The target is the bacterial SsrA-binding protein.

Target sequence: MRSSPSTPARPQAHPRHQGCHPVRKILLRNRTVHHNYDIIKSYEAGLVLKGWEVKSLRQGQGAVKDSFAKENQGTLMIENLYIPPYKNAPKSGEGQSRRPRNILLHAKEINKLKNAASNPGTTIAVIQIYLTPKGKIKAEIGIASGKTKHDKREALKKKDWQRQKQRLLKKDVRF

Starting minibinder: GEEEEEEEEELEELLREFLADMAQFLPIFARLIGDLPKEDPESVLEELANVWDQFDDFMEDNYEELLELLKKRRRRRRQ

This is the structural model for those sequences.
């Protein structure tokens, strides 16, 4: 019995091979999102970035931890993403370190995110920003559900069960 | 018959989705064109190149799906 539905992003994209792990380089990682949320499903999305922002990200600058995604009228924007100007960056970037940036996804994916986010306790999170093997900057955008709904069960289990052997039922959905 | 009607509805849906995907880019390109005289041209051109790369990815994704449907329709018409 498989422990997870496992095939979230069915590799139906067009990978040239079943090369199962394209080499990507993480530029920014949201270190707290998995702590606070369960990620139900995620998508690879494009970002509309100015040239100086691309250079700053490639130099390892920026922070994604306070960012979130918001849908408005069919458009998805990443809010509060921090990208500071690099040394000697154009002056036009001053004051724009946290500007909103467009997120590019297929329209049906945006609709899925919008619909999922309408559920209470669910939001659209920015999980990480990375460099693809082709050299493009993309973001992992996910449906995030707050863990407070599970905390009662997990609190019940975690302390007592850590002392106990294992909790078979918990790991198996159940039967 | 019923099968042809379902295929037409499916094609119509895919075309609608394709157009919706492409329509995301229209306001972005329009803004970039409007920015050219107001902003540093190198910066605008760099942003345009970045956006174009993503547009090209979307075209590649949608094009193959549409091409398969068009090949299917062409094959049926010949027969």
């Amino acid at each position: 019995m498989r422990s997870s539905p496992s095939t979230p992003a069915r590799p139906q994209a067009h990978p040239r091979h079943q090369g199962c792990h394209p080499v990507r380089k993480i530029l920014l990682r949201n270190r707290t999102v998995h702590h606070n949320y369960d990620i139900i499903k995620s998508y690879e999305a494009g970002l509309v970035l100015k040239g100086w922002e691309v250079k700053s990200l490639r130099q390892g600058q920026g922070a994604v931890k306070d960012s979130f995604a918001k849908e408005n009228q069919g458009t998805l924007m990443i809010e509060n993403l921090y990208i500071p100007p690099y040394k000697n960056a154009p002056k036009s970037g001053e004051g724009q370190s946290r500007r909103p940036r467009n997120i590019l996804l297929h329209a049906k994916e945006i609709n899925k995110l919008k619909n999922a986010a309408s559920n209470p306790g669910t939001t659209i999170a920015v999980i990480q920003i990375y460099l693809t093997p082709k050299g493009k900057i993309k973001a992992e955008i996910g449906i995030a559900s707050g863990k407070t709904k599970h905390d009662k069960r997990e609190a019940l289990k975690k302390k007592d069960w850590q002392r106990q052997k294992q909790r078979l039922l918990k790991k198996d959905v159940r039967f | 018959g019923e099968e042809e009607e379902e295929e037409e509805e499916e094609l119509e849906e895919l075309l609608r989705e394709f157009l919706a995907d492409m329509a995301q880019f229209l306001p972005i390109f329009a803004r970039l064109i409007g920015d050219l005289p107001k902003e540093d041209p190198e910066s605008v051109l760099e942003e345009l190149a970045n956006v174009w790369d993503q547009f090209d990815d979307f075209m590649e994704d949608n094009y193959e799906e549409l091409l398969e449907l068009l090949k299917k329709r062409r094959r049926r018409r010949r027969q």

All structures and effects on binding described here were predicted by computation, and none was measured.

The first mutant was F58I+E68D, both in the binder's second helix. F58 had rested against the target's L104, L105 and H106, while E68 had no lasting contact. The pair was predicted to be strongly beneficial and became the reference. I58 touched the same three residues, D68 stayed free, and the binder's Q54 traded its hydrogen bond to the target's L47 for bonds to I137 and K138. A smaller hydrophobic side chain may have let the helix seat better.

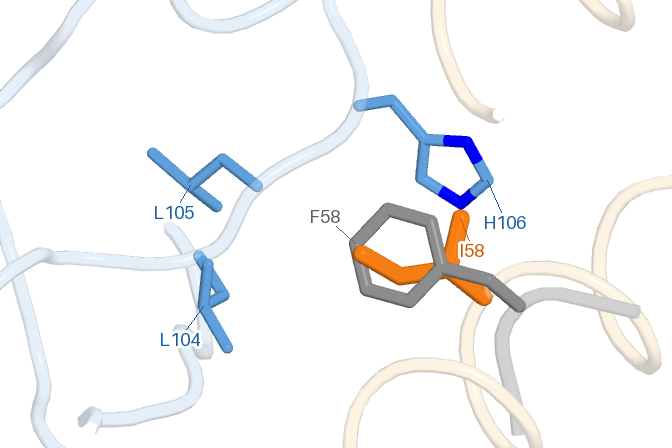
F58I beside the target's L104, L105 and H106, with the old side chain gray, the new one orange and target residues blue. In every panel, a dashed line is a polar contact in that particular model; the text counts only contacts that most of the models share.

In P27R+N50S+R75A, only N50 had engaged the target, hydrogen-bonding to its L49 backbone. These substitutions were expected to help greatly, and this mutant became the reference. S50 kept the bond and also met the target's V48, while R27 reached the Q73 backbone and lay along Q73 and T75. A75 made no contact. Removing proline may also have steadied the first helix, although no substitution was tested alone.

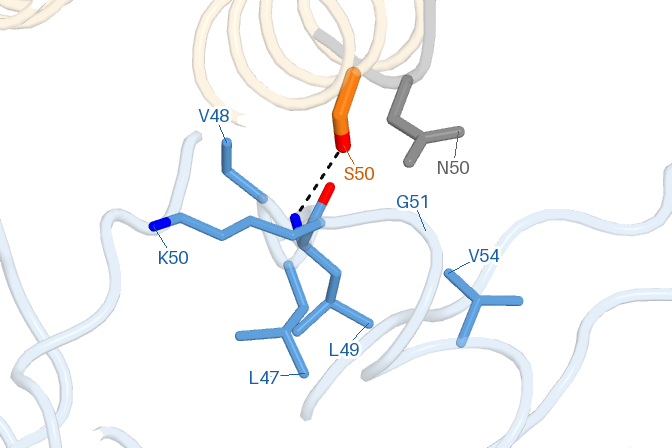
N50S with the target's V48, L49 and K50.

E10D+V51A+K72W changed two noncontacting residues and V51, which touched the target's V48 and L104. The prediction was neutral, so the reference stayed. A51 retained only V48. D10 paired with the target's R10 and W72 lay against P8 through P11, but contacts with this probably flexible tail brought no evident gain.

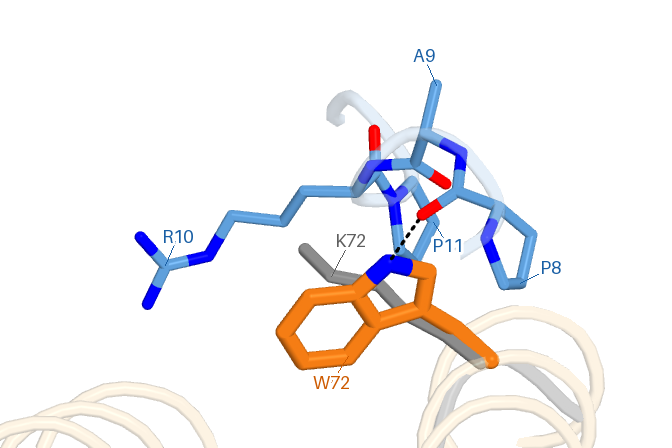
K72W near the target's P8 to P11, with the old binder laid onto the new pose.

E17K+I58A replaced a salt-bridge partner of the target's K108 and the isoleucine against its L105 and H106. It was expected to hurt and was dropped. K17 touched H106 instead, and A58 only grazed that histidine. Either the charge reversal or the lost hydrophobic bulk could have been responsible.

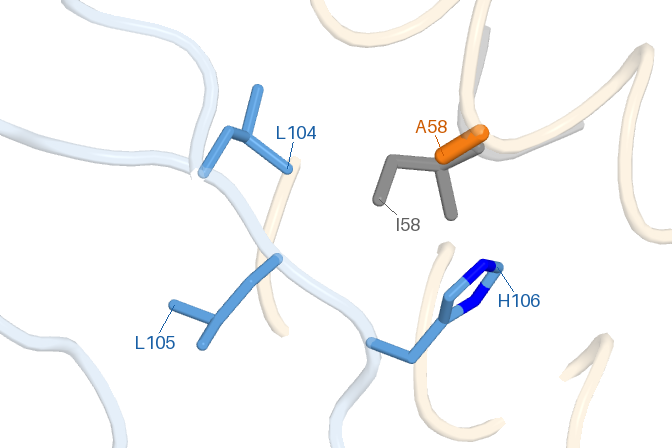
I58A beside the target's L104, L105 and H106.

Next came Q24F+E46Y+E47D. Q24 had touched the target's L104 and I110 and bonded to the L105 backbone. E46 had bonded to the G51 backbone, and E47 had met V48 and K50 and paired with R99. The combination was predicted to be severely deleterious and was discarded. No reliable binding arrangement emerged, so contacts could not explain the result, though crowding by a new aromatic ring was plausible.

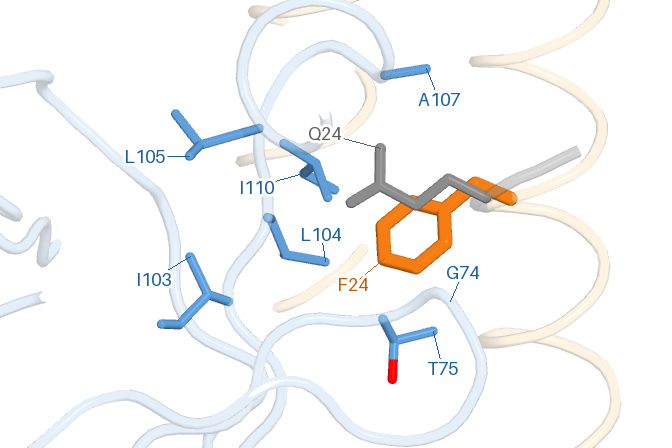
Q24F with the target's T75, L104, L105 and I110.

E46D+Q54H altered the partner of the target's G51 and a glutamine that touched G46, L47 and L104 and hydrogen-bonded to L47, I137 and K138. With a neutral prediction, it left the reference in place. D46 still bonded to G51, and H54 preserved the backbone bonds to L47 and I137, suggesting that histidine could fill much of glutamine's role.

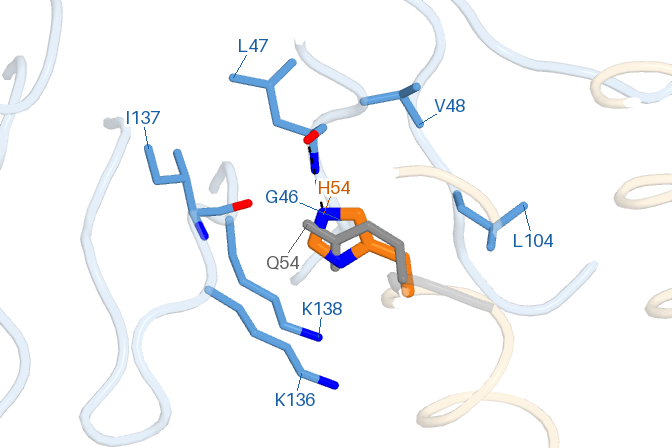
Q54H among the target's G46, L47, L104, I137 and K138.

Q24K+E47Q+E60D revisited the glutamine beside the target's L104 and I110, along with the glutamates paired with R99 and K134. It was expected to hurt badly and was set aside. K24 kept the L105 bond but left both hydrophobic partners, and the two salt bridges vanished. Adding positive charge while removing negative charge probably suited this basic surface poorly.

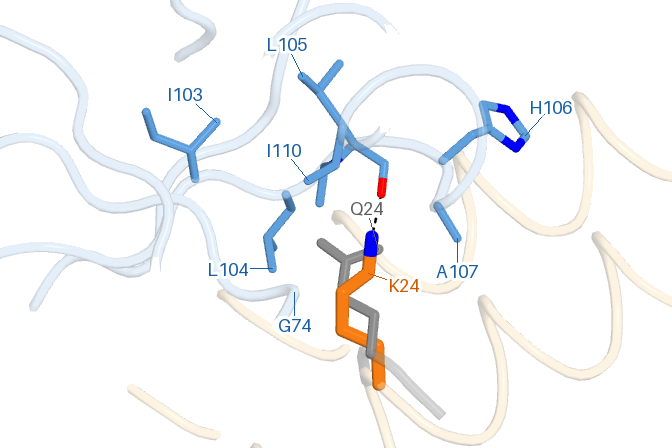
Q24K near the target's L104, L105 and I110.

In L32Q+I58H+N62H, L32 had only brushed the target's N102 and N62 its H106, whereas I58 had leaned on L105 and H106. The mutant was predicted to be highly deleterious and was rejected. Q32 and H62 remained marginal, while H58 hydrogen-bonded to the L105 and H106 backbones. Those bonds may not have repaid the burial of a polar ring, and losing L32 may have weakened the binder's own core.

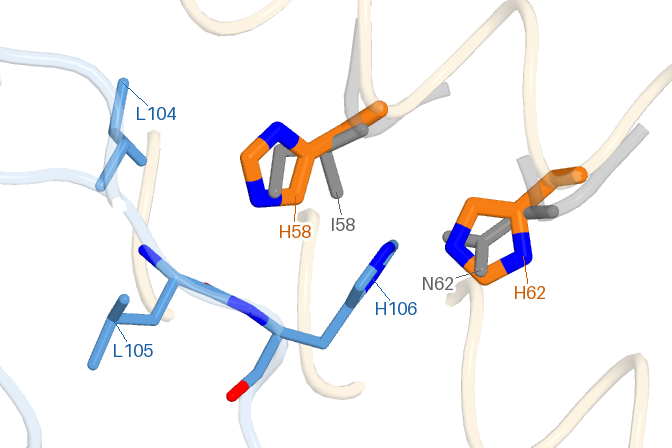
I58H and N62H beside the target's L104, L105 and H106.

E46D+N62D changed the residues bonded to the target's G51 and skimming its H106. Little change was expected, and the reference stood. D46 again held G51, and D62 gained a hydrogen bond to H106, perhaps too exposed to water to matter.

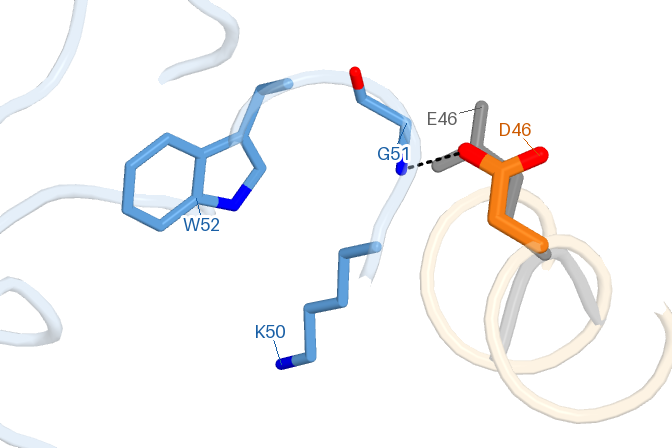
E46D with the target's K50, G51 and W52.

Of the residues replaced in R31N+Y63M+E65D, R31 had hydrogen-bonded to the target's T75, E65 had grazed K108, and Y63 had no partner. This mutant was predicted to be neutral and was not adopted. None of the new residues held a steady contact, implying that the T75 bond was dispensable.

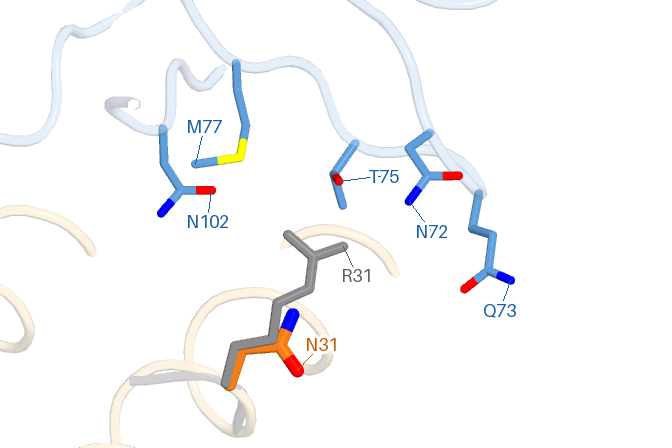
R31N near the target's Q73, T75 and N102.

Q24L+D53Y+D61S removed the glutamine bonded to the target's L105 and the aspartates engaging K136 and H106. The expected effect was negligible, leaving the reference unchanged. L24 gave up the backbone bond but touched T75 and I110, and S61 still bonded to H106. Y53 stayed against K136, whose salt bridge passed to the binder's D56, possibly compensating.

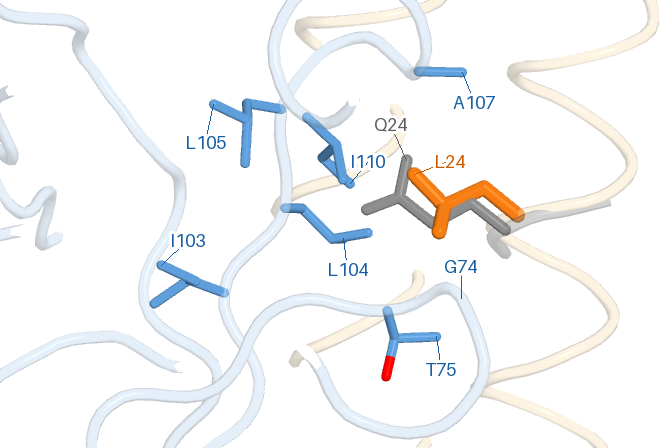
Q24L with the target's T75, L104, L105 and I110.

In D57E+I58N, D57 had bridged the target's K134, K136 and K138, next to I58 on L105 and H106. A strongly deleterious effect was predicted, and the pair was dropped. E57 lost K134, while N58 bonded to the L105 backbone. As with histidine, a polar group seemed a poor replacement for isoleucine, though the missing salt bridge may have contributed.

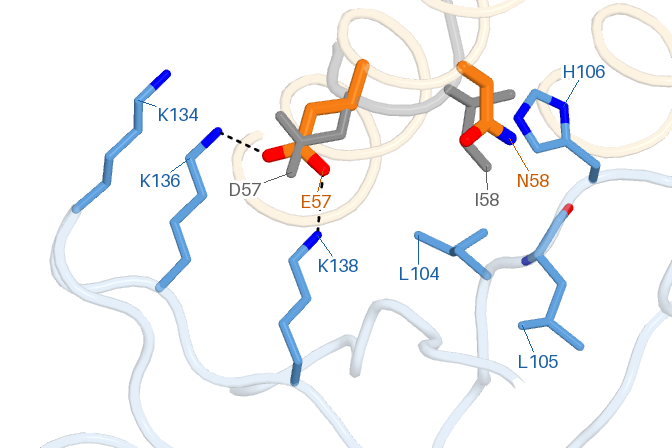
D57E and I58N with the target's L104 to H106, K134, K136 and K138.

Q24N+K72W shortened the glutamine contacting the target's L104, L105 and I110 and replaced a free lysine. It was predicted to be neutral, so the reference remained. N24 touched only T75, and W72 again found the tail, at R10 and P11. Together with leucine, this suggested that position 24 did not require its hydrogen bond.

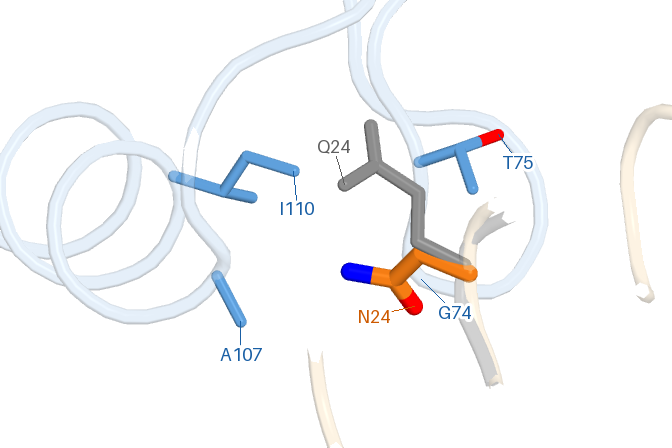
Q24N near the target's T75 and I110, with the old binder laid onto the new pose.

I28V+R31Q+V51A trimmed I28, which met the target's T75, N102 and L104, as well as R31 on T75 and V51 on V48 and L104. The set was expected neither to help nor to hurt and was not kept. V28 retained all three partners, Q31 bonded to N102, and A51 held V48. The binder's I58 reached L104, perhaps covering for the alanine.

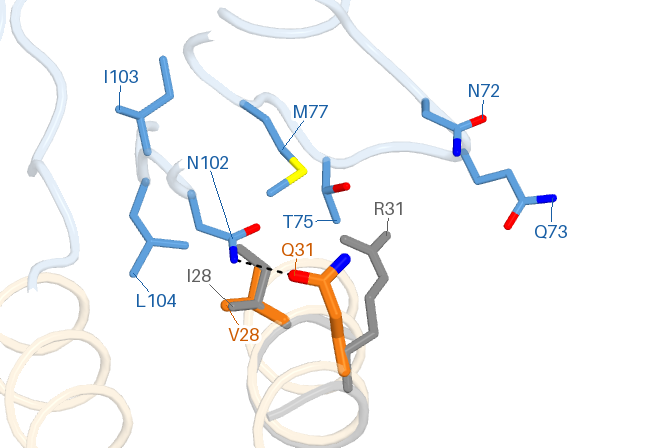
I28V and R31Q beside the target's T75, N102 and L104.

R27M+D57E+I58E replaced the arginine on the target's Q73 and T75, the aspartate among its three lysines, and the isoleucine on L105 and H106. The predicted effect was deleterious, and the reference was retained. M27 lost Q73, E57 lost K134, and E58 lay against L104 through H106, bonding to the H106 backbone. Partly burying a carboxylate was probably costly, but could not be separated from the other losses.

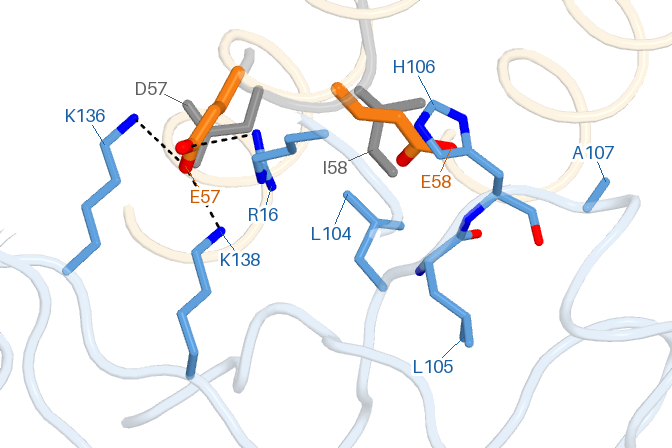
D57E and I58E with the target's L104 to H106, K136 and K138.

In E46L+S50F+D56W, E46 had bonded to the target's G51, S50 had touched V48 and bonded to L49, and D56 had skimmed K136. It was expected to hurt considerably and was discarded. L46 and W56 made no steady contact, and F50 touched only the target's V54. Both backbone bonds were gone and the binder's Q24 left L104 and I110, suggesting that added bulk had shifted the binder.

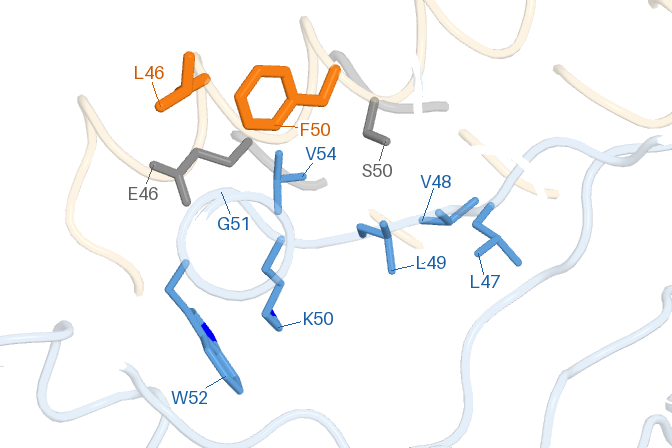
S50F and E46L along the target's L47 to W52 and V54.

The best design overall was the second mutant, carrying P27R+N50S+F58I+E68D+R75A. It was predicted to bind far better than the starting design, with a confidently modelled interface.

Final sequence: GEEEEEEEEELEELLREFLADMAQFLRIFARLIGDLPKEDPESVLEELASVWDQFDDIMEDNYEELLDLLKKRRARRRQ

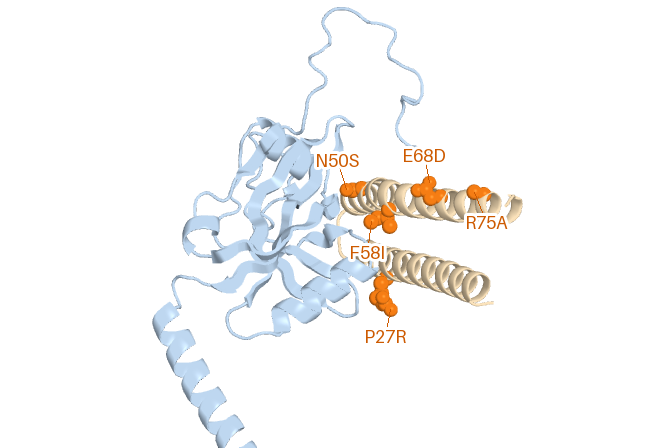
The final complex, with the target pale blue, the binder pale orange and side chains that differ from the start as orange spheres.

The predictions favored a binder that covered the target's V48 and L104 to H106 with modest hydrophobic side chains: isoleucine at binder position 58, isoleucine or valine at 28, and valine or alanine at 51. Around these, they favored hydrogen bonds to the target's backbone from serine at 50, an acid at 46, glutamine or histidine at 54, and arginine at 27. Binder acids E17, E47, D57 and E60 complemented the target's lysines and R99, while D21 engaged H106. Position 24 accepted glutamine, asparagine or leucine.

The predictions disfavored mutants with alanine or polar residues at 58, phenylalanine or lysine at 24, bulky hydrophobic residues at 46 and 50, or changes to E17, E47 or D57. Because substitutions came in groups, each individual preference remained an inference. Extra contacts with the target's tail offered no predicted advantage.